# Side-chain chemistry for a minibinder against a LuxR family regulator

How do you cover exposed hydrophobic side chains when charged ones sit right beside them? That is the problem at this site on a LuxR family two-component transcriptional regulator. Burying nonpolar surface generally pays, but stripping water from a charge is costly unless it gains a partner.

Target sequence: MISVVIADDQTMVRQSFRAVLDAQPDIRVVGEAAEGNTAVALCTELGPDVVLMDVRMPELDGLEATRRIVAGRPEVRVLILTTFDIDEYVFGGLRAGASGFLLKDSPLDDLVTAVRVVSAGNALFAPTITRRLIGEFTRTHASAHTGRALVTELTARETEVLRLIARGLSNAEIAEALVIAEQTAKSHVSRVFAKLGVRDRAQAVMVAYEAGLVVPGSTP

The 64-residue binder has two helices and a trailing loop. Its starting sequence: SRAEVRALMAELAELQAQYEHESARASSPEDRRRIFVKFGNLSFPVLLKLVEVIPPGKYLADLF

Modelled complex:
């Protein structure tokens, strides 16, 4: 039985989360808090497996509440819920010792999954939050040190290979998509890296984003 | 440094692209959960490294 405390200043939000979580056979909500000081007190008293921590609460904010809970009860896993200023809340929450992050508007199935994952000792970082961080970063830095000029030097085939790399395809998947041998796909990938002056796929993905070849988080 | 931040953001970008690709192809709830857990376990250490190189009280944008 996974014990959960819900800390959020909005009554309707707490009621929705409680309804979904208590419906699960392996999860029980053992307490609720409308502000950070109450959340700290409940976690100290009850020792829940997981606390769902809204960042913006009256009196004591969720980041400071997280820091206090982790310091006093390190076995309690803090799952931060956020809607604003992703950069500040993400890094502040990590510094405070949070075990995971979700957006408050995430699907409720993702909330249930997150609770189970975090209670099992895994870290959780919602891909929707990561997508936003990457989008903000690339939008802010799109033309400062761009490979845009280098991308224009690629052949049409090499440009398509870069696009597939940036969409997360493996060399085998690129070979399948282009109907070529895997060895040929590997050679194209290596040539693309050489032309872009990058050492690995991560750098190639970032160049593709900075050049505007692929938009972070876009679907095919 | 700014170069370090860019490199770590590139790692996150690759992991995100892989997650979105695998997630779009997932055929069952169990596969989606596995991909979700995999992404969290791979991305979290990268985020912790970002925390080390971004000074407290600064935002990602403040470094550039």
């Amino acid at each position: 039985m996974i014990s959960v405390v819900i800390a959020d200043d909005q009554t309707m939000v707490r009621q929705s989360f409680r309804a979904v979580l208590d419906a699960q056979p392996d999860i029980r909500v053992v307490g609720e808090a409308a502000e950070g000081n109450t959340a700290v007190a409940l976690c100290t008293e009850l020792g829940p497996d997981v606390v769902l921590m809204d960042v913006r609460m009256p009196e004591l904010d969720g980041l400071e509440a997280t820091r206090r809970i982790v310091a006093g009860r390190p076995e309690v896993r803090v799952l931060i819920l956020t809607t604003f200023d992703i950069d500040e809340y993400v890094f502040g929450g990590l510094r405070a010792g949070a075990s995971g992050f979700l957006l408050k508007d995430s699907p409720l199935d993702d909330l249930v999954t997150a609770v189970r994952v975090v209670s099992a000792g895994n870290a959780l970082f919602a891909p929707t939050i990561t997508r936003r961080l990457i989008g903000e970063f690339t939008r802010t830095h799109a033309s400062a040190h761009t490979g845009r000029a280098l991308v224009t030097e690629l052949t049409a085939r090499e440009t398509e290979v870069l696009r597939l790399i940036a969409r997360g395809l493996s060399n085998a998947e690129i070979a399948e998509a282009l109907v070529i041998a895997e060895q040929t796909a590997k050679s194209h990938v290596s040539r693309v890296f050489a032309k872009l002056g990058v050492r690995d796929r991560a750098q190639a993905v970032m160049v593709a984003y900075e050049a505007g070849l692929v938009v972070p988080g876009s679907t095919p | 440094s700014r170069a370090e931040v860019r490199a770590l953001m590139a790692e996150l970008a690759e992991l995100q692209a892989q997650y979105e690709h695998e997630s779009a192809r997932a055929s069952s709830p169990e596969d989606r959960r596995r991909i979700f857990v995999k992404f969290g376990n791979l991305s979290f250490p990268v985020l912790l490294k970002l925390v080390e190189v971004i000074p407290p009280g600064k935002y990602l944008a403040d470094l550039f």

All structures and effects here come from computational prediction of the complex, not from measurement. Each trial applies its swaps to the parent, meaning the best binder so far.

## Trial 1: p.Glu20Ile/p.Leu50Phe

The pair p.Glu20Ile/p.Leu50Phe underperforms the starting design in silico. On helix 1, Ile20 still touches target Gly217 but cannot keep the glutamate's salt bridge to target Arg131. On helix 2, Phe50 meets target Phe91 as leucine did, while binder Val51 loses that contact. The missing charge pair is a plausible cause, though either swap could contribute.

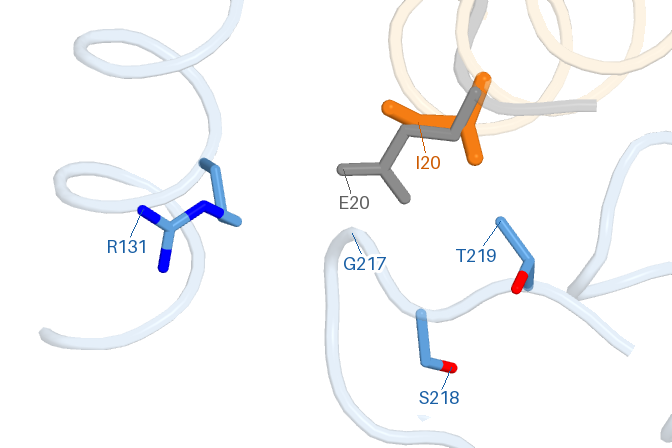
Here p.Glu20Ile is shown near target Arg131 and Gly217, with the old side chain gray, the new one orange and target residues blue. Each close-up shows one of several predicted models, with close polar atoms joined by dashes; the discussion ignores those that don't recur across predictions.

## Trial 2: p.Val37Glu/p.Leu50Ser

Combining p.Val37Glu/p.Leu50Ser is computed to be unfavorable. Both helix 2 positions keep their target partners, Val117 and Phe91 respectively, and Glu37 adds a hydrogen bond to target Asn122. However, polar groups now face nonpolar ones, and binder Val51 again loses target Phe91, which may outweigh the new bond.

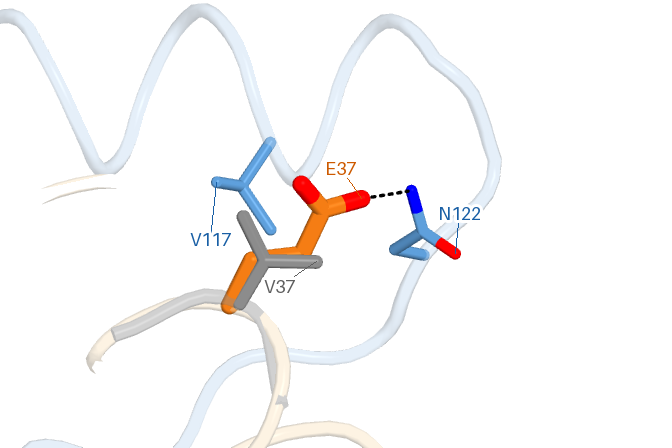
The swap p.Val37Glu is shown beside target Val117 and Asn122.

## Trial 3: p.Leu12Met/p.Pro55Tyr

With p.Leu12Met/p.Pro55Tyr, the design underperforms in silico, so the start remains the parent. Position 12 on helix 1 shifts from target Ile134 to Thr130. In the loop, Pro55 only grazes target Arg95, and tyrosine finds no lasting partner. Binder Phe39 also loses target Pro127 and Thr130. Altered packing or the loss of proline's rigidity could be responsible.

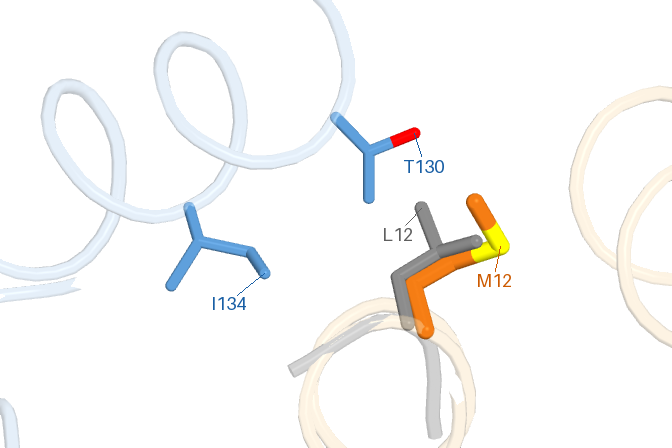
Target Thr130 and Ile134 are drawn with p.Leu12Met.

## Trial 4: p.Gln16Tyr

The single swap p.Gln16Tyr outperforms the parent in silico and is carried forward. Gln16, on helix 1, lies against target Pro127, Thr130, Arg131 and Ile134 and hydrogen-bonds to the Pro127 backbone. Tyrosine gives up that bond, keeps all four neighbors and also reaches target Pro216 and Gly217. The broader coverage probably explains the gain.

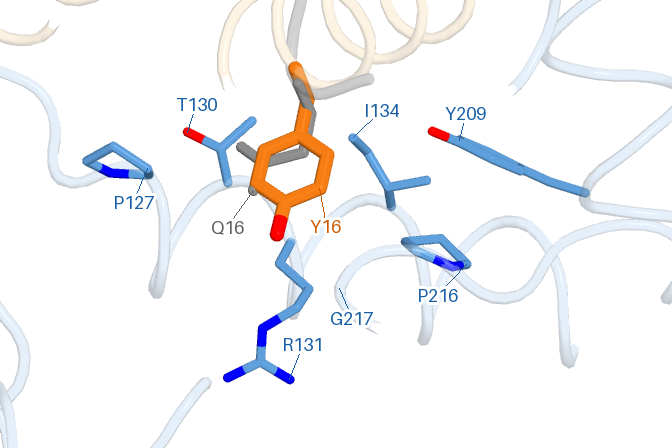
The swap p.Gln16Tyr is shown among target Pro127, Arg131, Ile134, Pro216 and Gly217.

## Trial 5: p.Arg6Lys

On helix 1, p.Arg6Lys is computed to be neutral and is not kept. Lysine preserves the contact with target Phe137 and the salt bridge to target Glu210, adding a contact with target His141. Either long, positive side chain seems adequate.

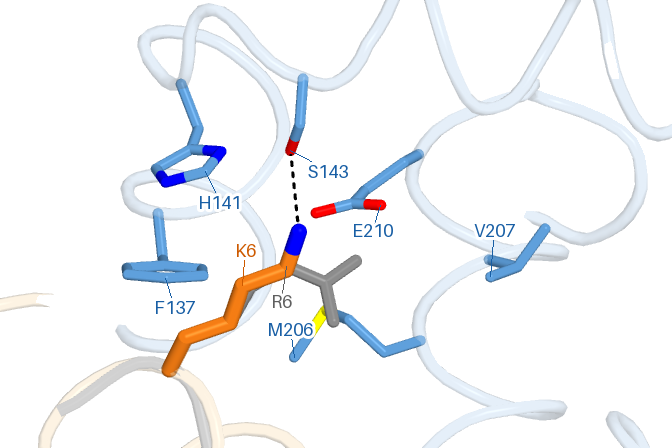
Target Phe137, His141 and Glu210 are drawn around p.Arg6Lys.

## Trial 6: p.Val37Leu/p.Tyr59Trp

The variant p.Val37Leu/p.Tyr59Trp roughly matches the parent in silico, so the parent stays. Leu37 keeps target Val117 and reaches target Asn122, while binder Asn41 loses its hydrogen bond to that residue. In the loop, Trp59 rests on target Asp87 and Glu88 as tyrosine does. Extra bulk brings no evident net benefit.

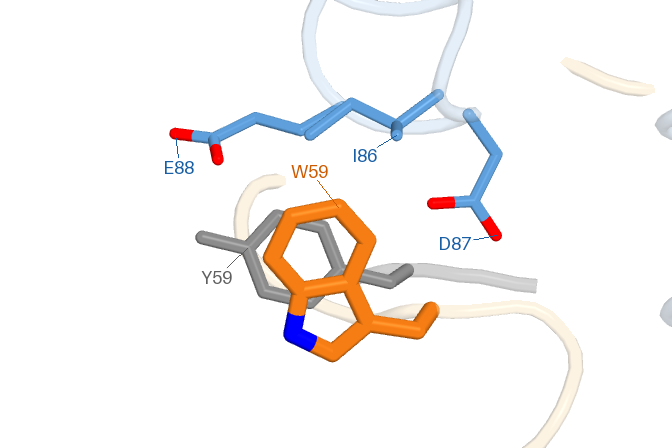
The swap p.Tyr59Trp appears beside target Ile86, Asp87 and Glu88.

## Trial 7: p.Met9Leu/p.Ala17His

Together, p.Met9Leu/p.Ala17His are computed to be strongly unfavorable. On helix 1, Met9 spans target Leu133, Ile134 and Phe137, whereas the shorter, branched leucine reaches only Phe137. Ala17 lightly touches a target patch including Ala166, Val205 and Tyr209, where histidine makes no stable contact. Lost hydrophobic packing and a poorly fitting ring are both plausible, and this trial cannot separate them.

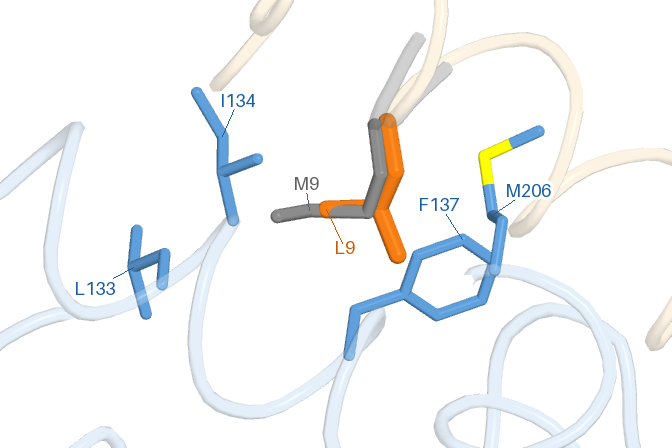
Target Leu133, Ile134, Phe137 and Met206 are shown with p.Met9Leu.

## Trial 8: p.Val5Arg/p.Ala13Lys

In silico, p.Val5Arg/p.Ala13Lys underperforms by a wide margin. In the parent's helix 1, Val5 just brushes target Phe137, and Ala13 sits against target Ile134 and Tyr209. The variant cannot be placed reliably on the target, so its contacts are unknown. One reasonable inference is that the largely nonpolar setting of position 13 resists a charge.

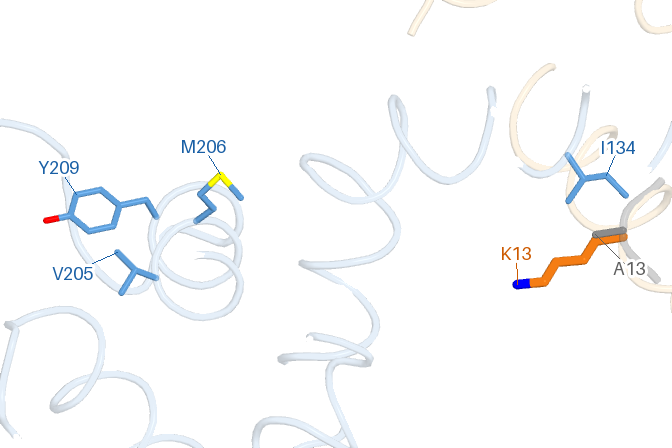
The swap p.Ala13Lys is drawn with target Ile134, Val205, Met206 and Tyr209.

## Trial 9: p.Arg6Leu/p.Leu12Asp

The pair p.Arg6Leu/p.Leu12Asp is computed to be highly unfavorable. The modelled complex is too uncertain for reading new contacts. Chemically, leucine cannot replace the salt bridge from Arg6 to target Glu210, and aspartate puts a charge where Leu12 skims target Thr130 and Ile134. Either could be costly.

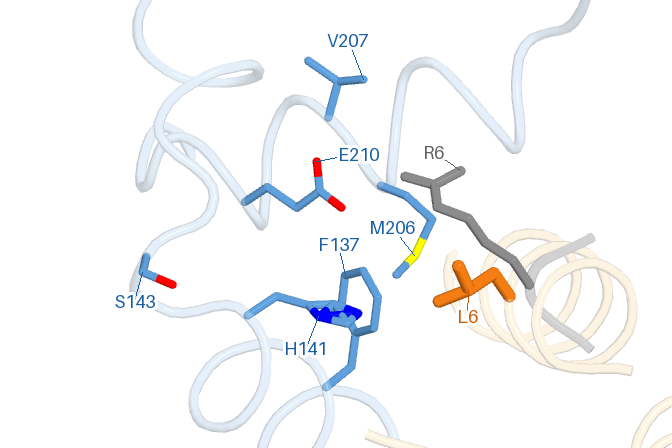
Target Phe137, Met206 and Glu210 accompany p.Arg6Leu.

## Trial 10: p.Ala17Ser

With p.Ala17Ser, the computed result is essentially unchanged, and alanine stays. Serine makes the same glancing contacts, including target Ala166, Val205 and Tyr209, plus one with target Ile165. It is presumably tolerated because it is nearly as small.

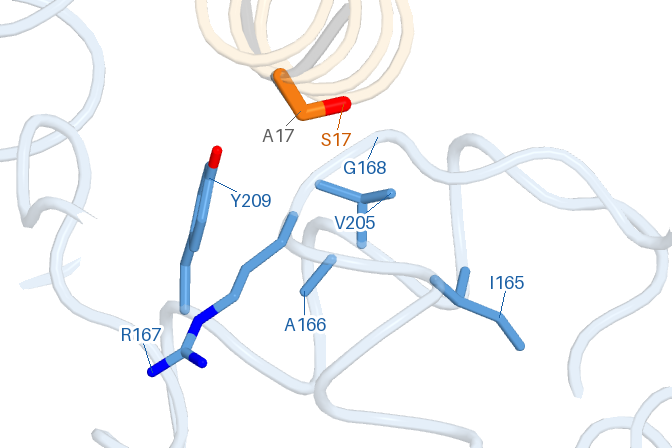
The swap p.Ala17Ser is shown near target Ile165, Ala166, Val205 and Tyr209.

## Trial 11: p.Leu12Phe/p.Glu14Asp

The helix 1 variant p.Leu12Phe/p.Glu14Asp underperforms in silico. Phe12 replaces leucine's light contacts with packing against target Phe125, Thr130, Leu133 and Ile134. Asp14 keeps target Arg201 and Ala202, adding Val205 and a salt bridge to Arg201. These gains do not explain the result, although binder Met9 losing target Leu133 may signal crowding.

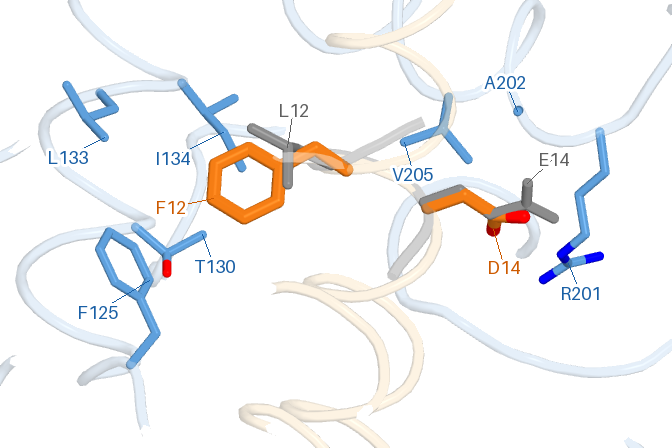
Both p.Leu12Phe and p.Glu14Asp are shown, with target Phe125, Leu133, Ile134 and Arg201.

## Trial 12: p.Leu47Ala/p.Val51Ala

On helix 2, p.Leu47Ala/p.Val51Ala is computed to be favorable and becomes the parent. Ala47 still touches target Phe125. Ala51 keeps target Phe91 and Leu94, and its backbone hydrogen-bonds to target Arg95 in place of valine's packing there. Binder Phe44 also regains target Phe125. Smaller side chains may let the helix settle better, but neither swap is tested alone.

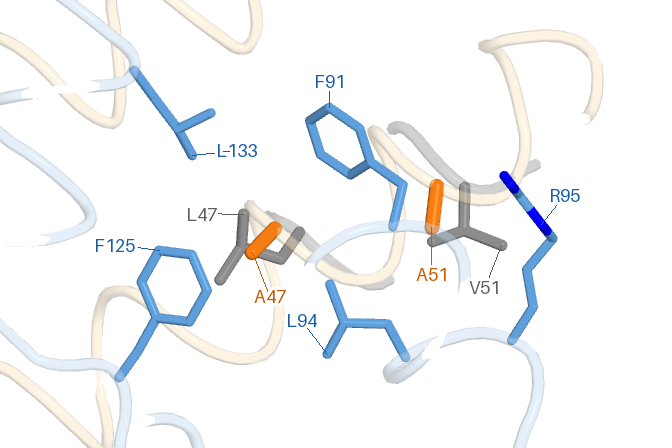
Target Phe91, Leu94, Arg95 and Phe125 are drawn with p.Leu47Ala/p.Val51Ala.

## Trial 13: p.Asn41Asp

The swap p.Asn41Asp is about level with the parent in silico and is not adopted. Asn41, on helix 2, hydrogen-bonds to target Asn122 and the backbone of target Ala123, while aspartate only grazes both. Those bonds apparently contribute little overall.

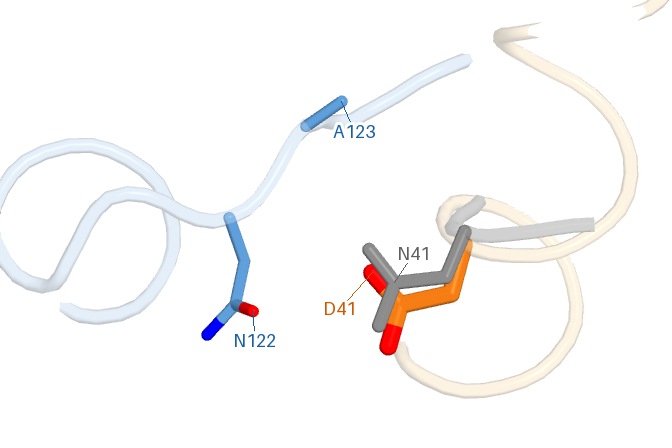
The swap p.Asn41Asp appears next to target Asn122 and Ala123.

## Trial 14: p.Tyr16Asp/p.Tyr59Thr

The combination p.Tyr16Asp/p.Tyr59Thr outperforms the parent in silico, and both swaps are kept. Asp16 gives up much of the ring's coverage but forms a salt bridge with target Arg131 and a hydrogen bond with target Tyr209. Binder Glu20 regains its own bridge to that arginine. Thr59 keeps target Asp87 but loses target Glu88, hydrogen bond included. Well-paired charge at 16 may be worth more than broad packing, though the loop swap could share the credit.

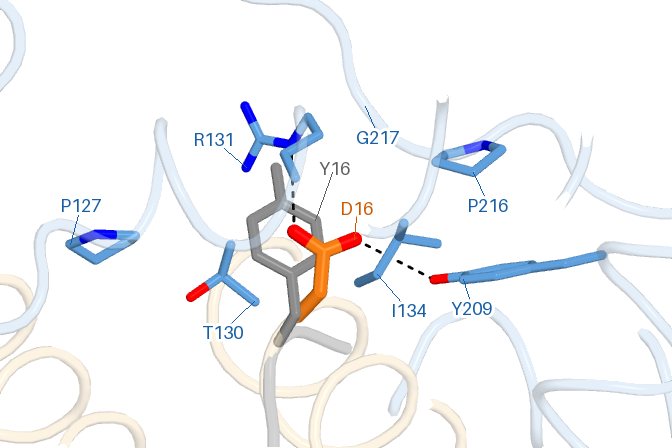
Target Arg131, Ile134, Tyr209 and Pro216 are shown around p.Tyr16Asp.

## Trial 15: p.Val37Ile

By itself, p.Val37Ile is computed to be neutral, so valine remains. Isoleucine retains target Val117 and extends to target Thr113, suggesting that valine already supplies the useful packing.

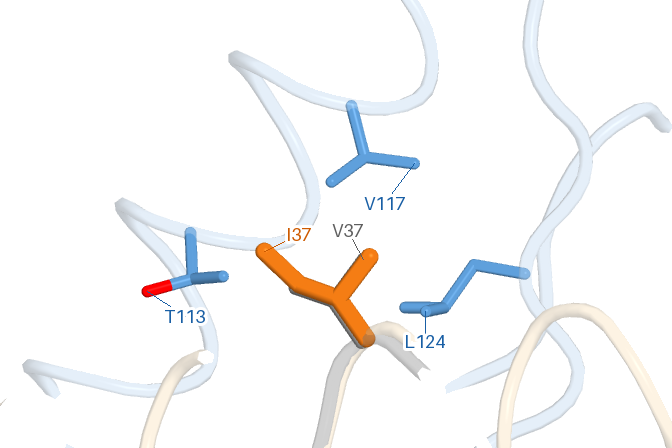
The swap p.Val37Ile is drawn with target Thr113, Val117 and Leu124.

## Trial 16: p.Ala13Met/p.Arg33Val

In silico, p.Ala13Met/p.Arg33Val performs much like the parent and is not kept. Met13 adds target Phe137 and Met206 to alanine's partners, Ile134 and Tyr209. On helix 2, Val33 forfeits arginine's salt bridge to target Asp109 and scarcely reaches target Thr113. The effects may cancel or both be small, but position 13 appears to have room for a larger nonpolar side chain.

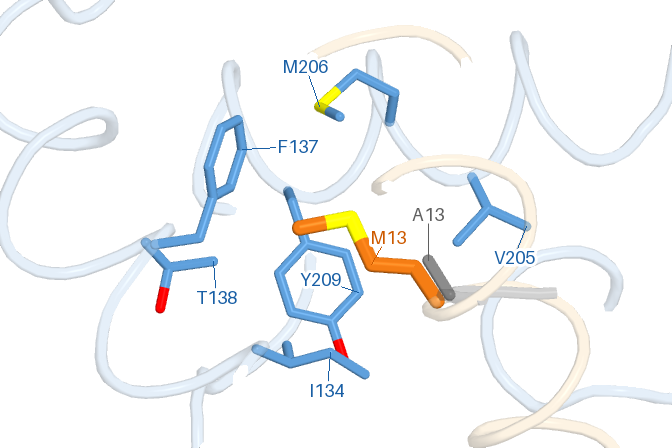
Target Ile134, Phe137, Met206 and Tyr209 are shown with p.Ala13Met.

## What this target wants from a binder

The best design is that of trial 14, which far outperforms the start in silico and differs from it by p.Gln16Asp/p.Leu47Ala/p.Val51Ala/p.Tyr59Thr.

Final sequence: SRAEVRALMAELAELDAQYEHESARASSPEDRRRIFVKFGNLSFPVALKLAEVIPPGKTLADLF

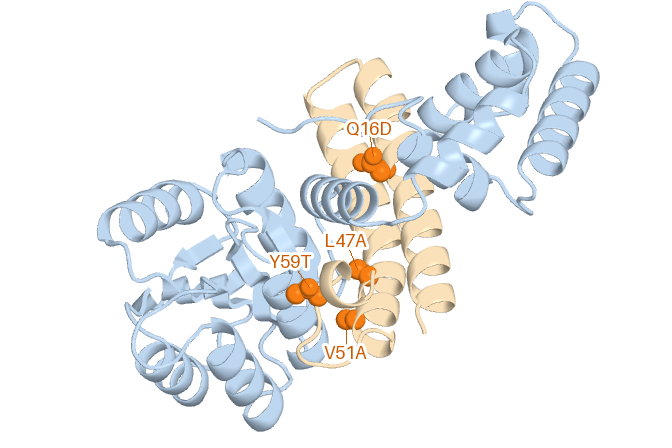
The whole final complex is shown with the target pale blue, the binder pale orange and side chains that differ from the start as orange spheres.

The predictions favor a nonpolar core on both binder helices. On helix 1, Met9, Leu12 and a nonpolar residue at 13 cover the target around Ile134 and Phe137. On helix 2, Phe36 and Phe44 pack broadly around target Leu124, though neither is varied. A modest aliphatic side chain suffices at 37, the alanine pair at 47 and 51 is preferred, and Leu50 lies on target Phe91.

Around that core, the predictions favor matched charges: Asp16 (tested alongside Thr59) and Glu20 facing target Arg131, and arginine or lysine at 6 facing target Glu210. Binder position 17 accepts a small alanine or serine.

The warnings all come from paired swaps, so individual blame is uncertain. The predictions favor avoiding charge at binder positions 12 and 13, a shorter side chain at 9, bulk at 17, polar replacements at 37 and 50, and loss of the charges at 6 and 20. They also give no reason to add bulk merely to make more contacts.